Mutating a minibinder against temperature shock-inducible protein 1

The target, from Naumovozyma dairenensis: MNAKIVTLLAATLASASAVSAEESPSTSDLMELNILLNDVSSNLKDYLTLAITPGSVFSKDNMPAGLIDLGVALANATDDSYTSLYKNVDFKAVDTLVTKLPWYSSRIEPTLSSILSLLES

The starting binder, 89 residues long: QSLSSSEAIHLLGIKKIGEAVKAILFLKDFLEKNPEPKAVKSANDEYYENKFGKKFYNEVKKRLKSKKVKSLKEYKEISIDAALELLKQ

Co-folded model of the target and the binder:
Amino acid sequence: MNAKIVTLLAATLASASAVSAEESPSTSDLMELNILLNDVSSNLKDYLTLAITPGSVFSKDNMPAGLIDLGVALANATDDSYTSLYKNVDFKAVDTLVTKLPWYSSRIEPTLSSILSLLES
Amino acid sequence: QSLSSSEAIHLLGIKKIGEAVKAILFLKDFLEKNPEPKAVKSANDEYYENKFGKKFYNEVKKRLKSKKVKSLKEYKEISIDAALELLKQ
Repeated sequence: MNAKIVTLLAATLASASAVSAEESPSTSDLMELNILLNDVSSNLKDYLTLAITPGSVFSKDNMPAGLIDLGVALANATDDSYTSLYKNVDFKAVDTLVTKLPWYSSRIEPTLSSILSLLES
Repeated sequence: QSLSSSEAIHLLGIKKIGEAVKAILFLKDFLEKNPEPKAVKSANDEYYENKFGKKFYNEVKKRLKSKKVKSLKEYKEISIDAALELLKQ
């Protein structure tokens, strides 16, 4: 079993339990977000290149609402207070961003499929 | 013992994601203010108020001196590589 896949699943479940049920994003939204954040931290050059490319899916004009603020809060997180920012994230825009990444089918979709496979077994 | 959200973020190695987000925002601001390599001035510890910005500017300047940059694309790549180098530290 891939340690990254297990870690992503565990982190998704922990994130889901940290948010209020009445305001909580779905577990699948949090899964997709955690996969994106992990991919950014693991492949930063790809994302820096997109970020400075005008019109890209990761450009200023296409950045999902709430994602930057969440990322900044994560920089110095010492407790779970950043989790209150999940409700401000536009997860529909996150899904659009993720599915339009140049490496969606090579890197992101296989990770999603692996986690979904673990949840279904 | 359930895993807290902050523990989960740490396990993903997402501690670095905060630094990555700061680098992304800084790089965008830097390139907006310095759109061409000739706009990059001599190194100045006071050019940016923070330690990352000072180190970043010096790294870009170092790379511009050691490599003949012929295009805006090459300048952007040098700036990206400078950001990546500092994040290794």

The site was mostly helical, with nonpolar target residues such as L37, L44, L48, I52 and I68 alongside the lysines K45 and K60. The binder met it with its first and fifth helices. All structures and binding outcomes here came from computation, not measurement. Each variant was compared with the parent sequence, the best binder up to that point.

Under the L84T variant, interaction with the target was predicted to be about unchanged. In the fifth helix, leucine had rested against target L44, K45 and L48, while the shorter threonine kept only K45. The lost nonpolar contacts seemed to matter little, and the parent sequence stayed.

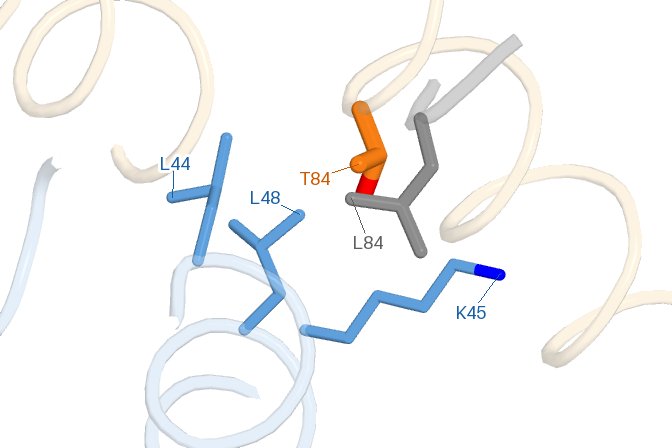
L84T near target L44, K45 and L48, with the old side chain in gray, the new one in orange and target residues in blue. In every panel, a dashed line is a polar contact in that particular model; the text goes by what most predictions agree on, which may be fewer bonds.

In this model, K28R appeared to leave the binder better at binding the target. The first-helix lysine had lain against target K60, and arginine reached A51 as well. Its broad, flat tip may have covered that surface better at the same charge. This variant became the parent sequence.

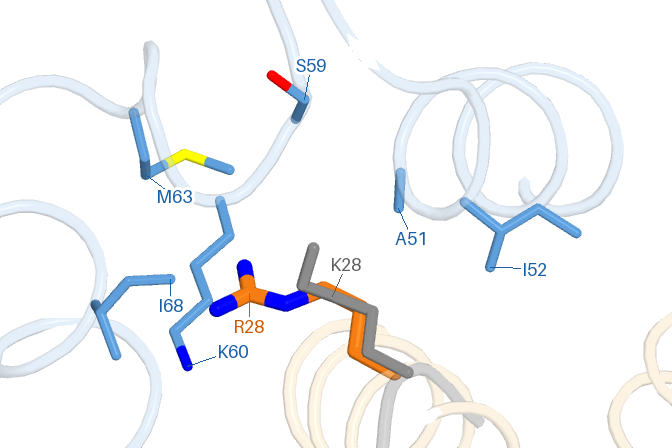
K28R with target A51, I52 and K60.

Versus the parent sequence, the L27F variant was probably a far weaker binder. Leucine had nestled against target L48 and I52, but with phenylalanine no reliable complex emerged. The rigid ring may have been too bulky, and it was dropped.

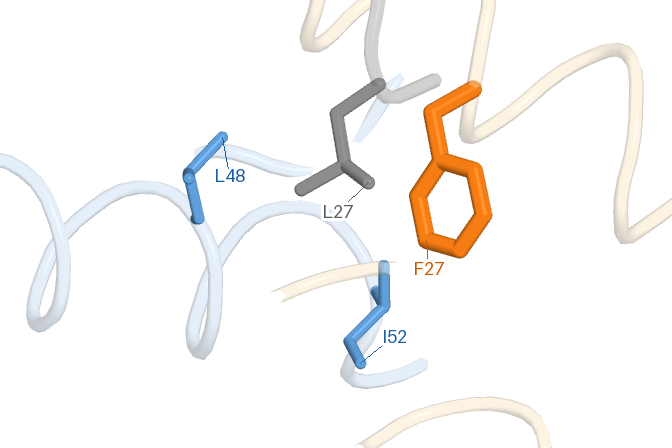
L27F beside target L48 and I52.

As a result of I24T and L84A, much of the predicted affinity was lost. I24 had contacted target L44, L48 and F58, and L84 shared the two leucines. The variant found no convincing binding position, perhaps because both mutations took nonpolar bulk from one patch. It was discarded.

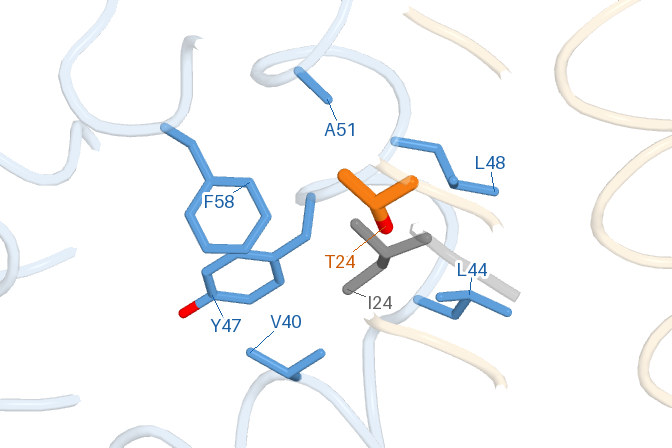
I24T among target L44, L48 and F58.

With E19Q, E32L and K76S, interaction was expected to be disfavoured. Position 19 had only grazed target A75, but E32L removed a salt bridge to target K60, and serine at 76 scarcely reached target I52. Either loss could have contributed, and none of the mutations was kept.

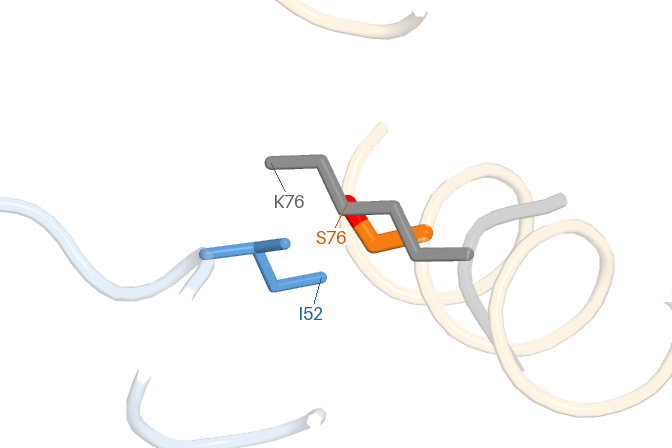
K76S next to target I52.

H10V and I17N appeared to make the modelled binder much worse at binding. Valine found new contacts with target A10, A11 and A14. Asparagine still touched target L37 and hydrogen-bonded to S41, where isoleucine had simply packed. That bond may not have repaid the cost of burying a polar group, though the mutations were not tested apart. Both were dropped.

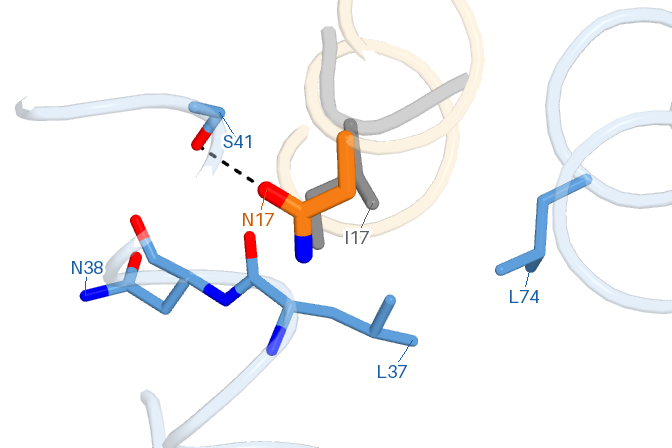
I17N with target L37, N38, S41 and L74.

The variant carrying A23L, L25Y and R28E was predicted to be far weaker than the parent sequence. Position 23 lost a faint touch on target L48, while tyrosine still met target I68 and glutamate still met target A51 and K60. Binder I24 also slipped off target L44. These modest shifts did not explain so large a fall, and the parent sequence stood.

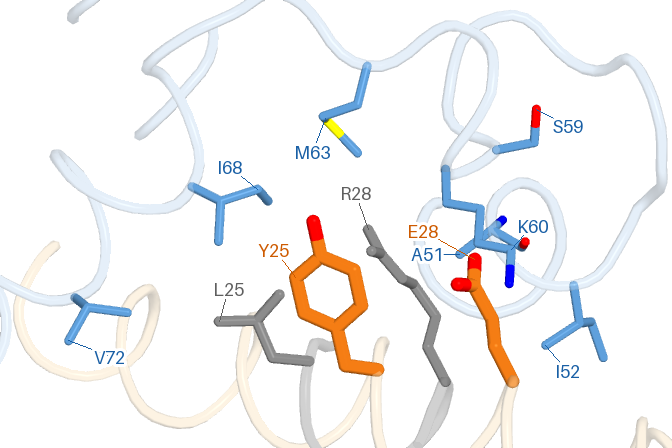
R28E and L25Y near target A51, K60, I68 and V72.

Computed affinity fell as a result of L27M. Methionine touched target L48 and I52 just as leucine had, so contacts alone gave no explanation. A flexible, unbranched chain may have fitted less snugly, and leucine was retained.

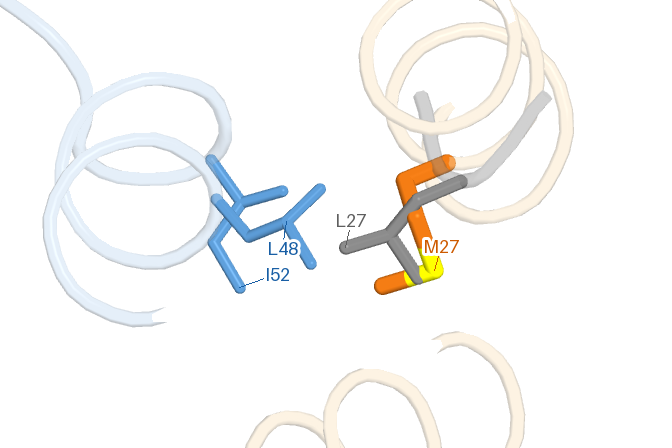
L27M against target L48 and I52.

Under L27K, predicted interaction was strongly disfavoured. The packing against target L48 and I52 gave way to an uncertain complex. A charge was likely a poor match for those greasy neighbours, and the mutation was rejected.

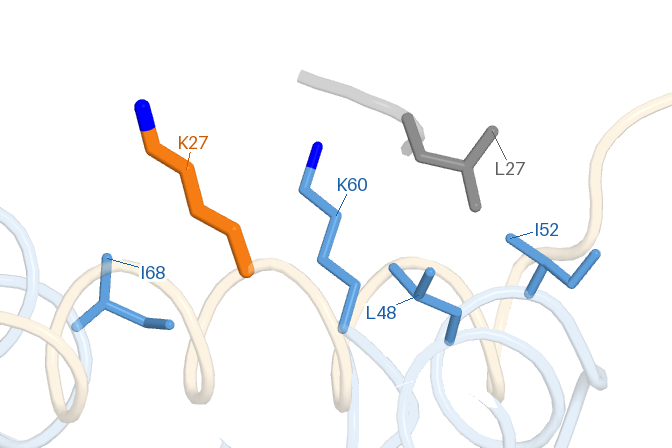
L27K laid onto the earlier design's pose, near target L48 and I52.

In the model, A20E and K22E left the binder far worse at binding. A20 had sat against target S41 and L44, and K22 against target A75, but the variant could not be placed with confidence. A large, charged group may not have fitted where alanine did, although the charge reversal at 22 could also have mattered. Neither was kept.

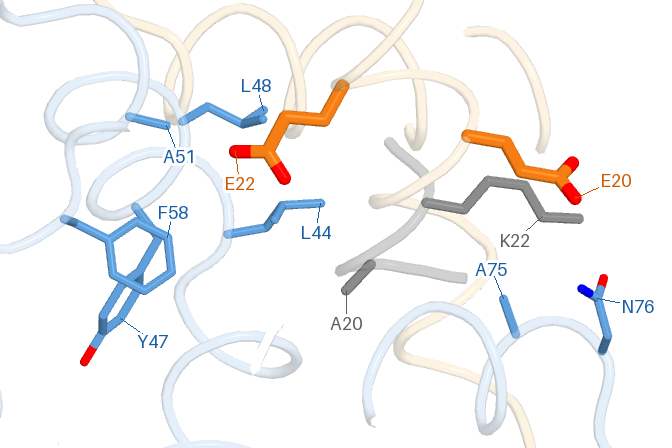
A20E and K22E laid onto the earlier design's pose, with target L44, L48 and A75.

Against the parent sequence, the variant with K15R, L25I and A83T was probably the stronger binder. Lysine at 15 had lacked a stable partner, whereas arginine hydrogen-bonded to the backbone of target A77, in a loop. Isoleucine kept the contact with target I68, and threonine settled onto target L48, which alanine had only brushed. Either new contact may have helped, and all three mutations entered the parent sequence.

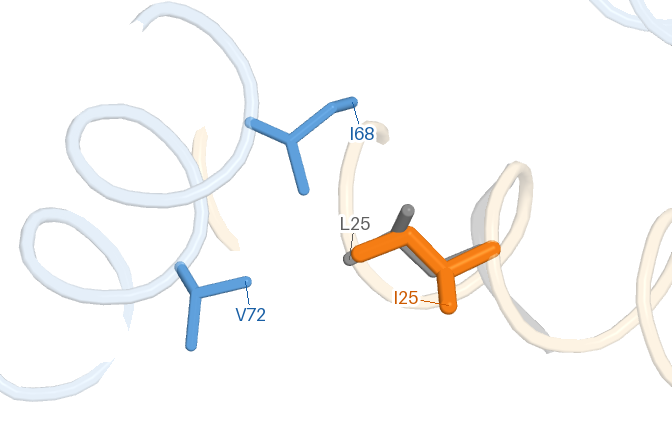
L25I beside target I68 and V72.

With V21F and D45A, predicted affinity was gained. Valine had touched target I68 and G71, and phenylalanine extended this to L37, V40, L67 and V72, apparently filling a nonpolar hollow. Binder position 45 had no lasting target contact either way, making the ring the likelier cause, though it was not tested alone. Both were carried forward.

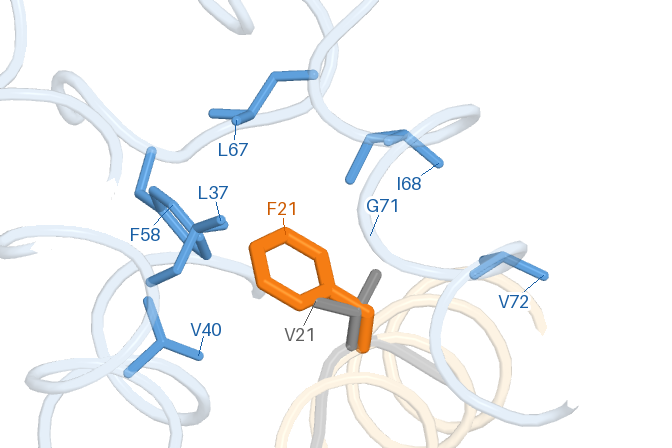
V21F among target L37, V40, L67, I68, G71 and V72.

Under L12K and G13K, interaction was expected to be essentially unaffected. Neither position held the target steadily in this parent sequence, and the lysine at 13 merely skimmed target T7. The charges probably remained in water, and the parent sequence was unchanged.

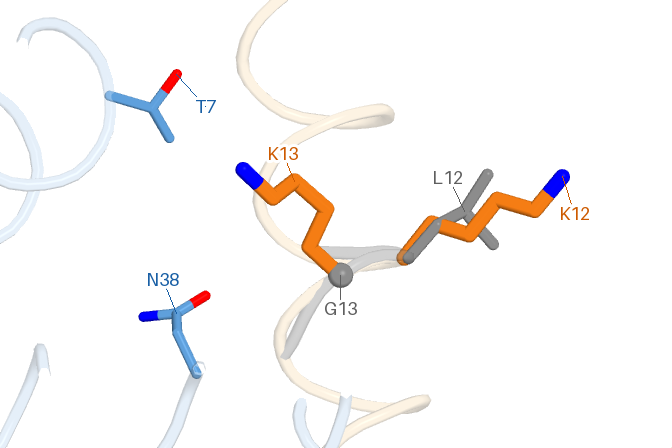
G13K and L12K near target T7 and N38.

L11Q, I14M and K22Y appeared to worsen binding in the model. Methionine kept target L74 and Y82, and tyrosine added target A75 to V72. However, glutamine nearly let go of the target's A77, T78 and D79, and binder R15 lost its hydrogen bond. A looser hold on that loop may have been the cost, and the variant was set aside.

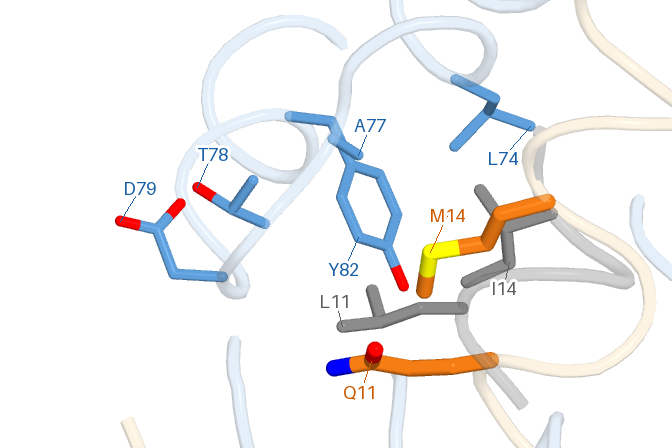
I14M and L11Q with target L74, A77, T78, D79 and Y82.

The variant with L11Q, F21L and I24L was also probably weaker than the parent sequence. Glutamine again gave up the target loop, and leucine at 21 retained only target G71. Leucine at 24 traded target L44 for Y47 and A51. Emptying the hollow and releasing the loop were both plausible causes, and none of the mutations was adopted.

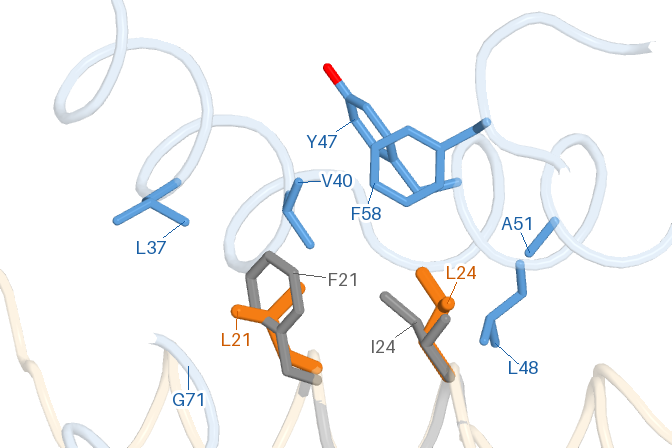
F21L and I24L with target L37, V40, Y47, L48, F58 and G71.

When L27K was tried on the newer parent sequence, predicted affinity was again sharply reduced. This time lysine did lie against target L48 and I52, while binder L11 lost the target loop. Touching the same residues as leucine apparently did not offset a charge on a nonpolar patch, so leucine stayed.

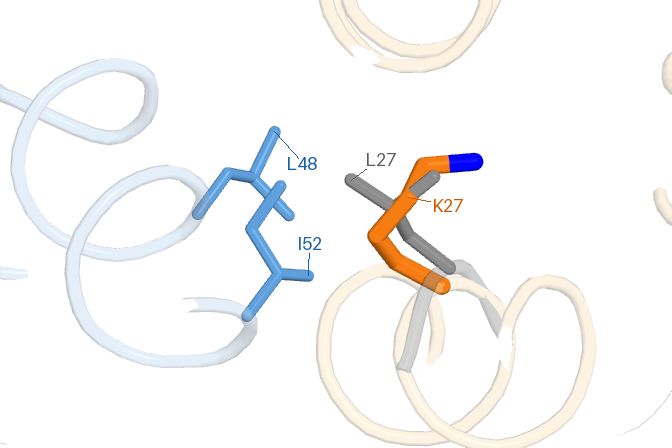
L27K against target L48 and I52.

Under L84A alone, computed interaction was about the same. Like threonine, alanine kept target K45 and gave up L44 and L48. This suggested that I24T had driven the fall when paired with L84A, although the parent sequence had changed since. The mutation was not carried forward.

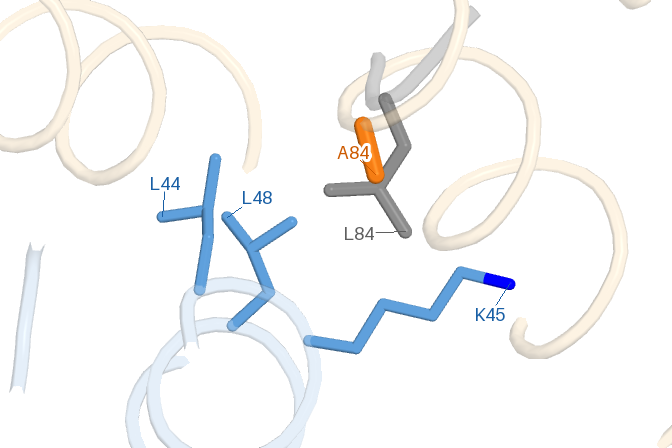
L84A near target L44, K45 and L48.

The best design overall combined K15R, V21F, L25I, K28R, D45A and A83T, and was predicted, with a confident interface, to bind far better than the start.

Its sequence: QSLSSSEAIHLLGIRKIGEAFKAIIFLRDFLEKNPEPKAVKSANAEYYENKFGKKFYNEVKKRLKSKKVKSLKEYKEISIDATLELLKQ

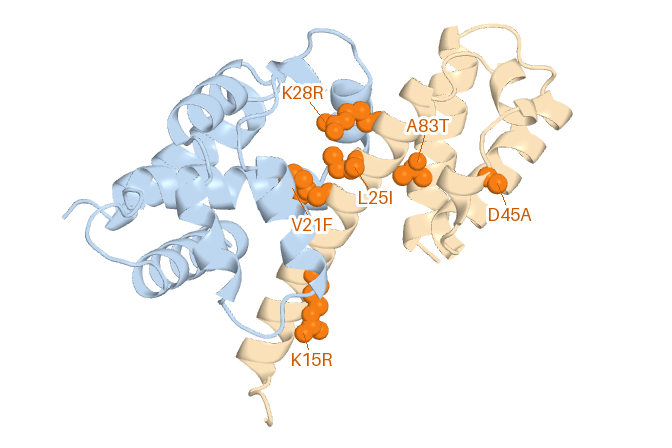
The whole final complex, with the target in pale blue, the binder in pale orange and side chains that differ from the start as orange spheres.

For this target, the predictions favoured a well-fitted nonpolar face on the binder's first helix. The clearest preference was leucine at 27, against target L48 and I52, over phenylalanine, methionine or lysine. Variants with several mutations pointed, less directly, to phenylalanine at 21 in the hollow by target L37 and L67, isoleucine at 17 and 24, a small residue at 20, and leucine at 11 on the target loop.

Around that core, the predictions preferred arginine to lysine at 28. The best design also had R15 bonded to the backbone of target A77, salt bridges from E32 and D81 to target K60 and K45, and I80 and T83 on target L48, though none was tested alone. Positions 12 and 13 tolerated lysine, and 84 tolerated smaller residues. The predictions chiefly argued against polar or charged side chains at 17, 20, 24 and 27, and against adding bulk where the fit already seemed close.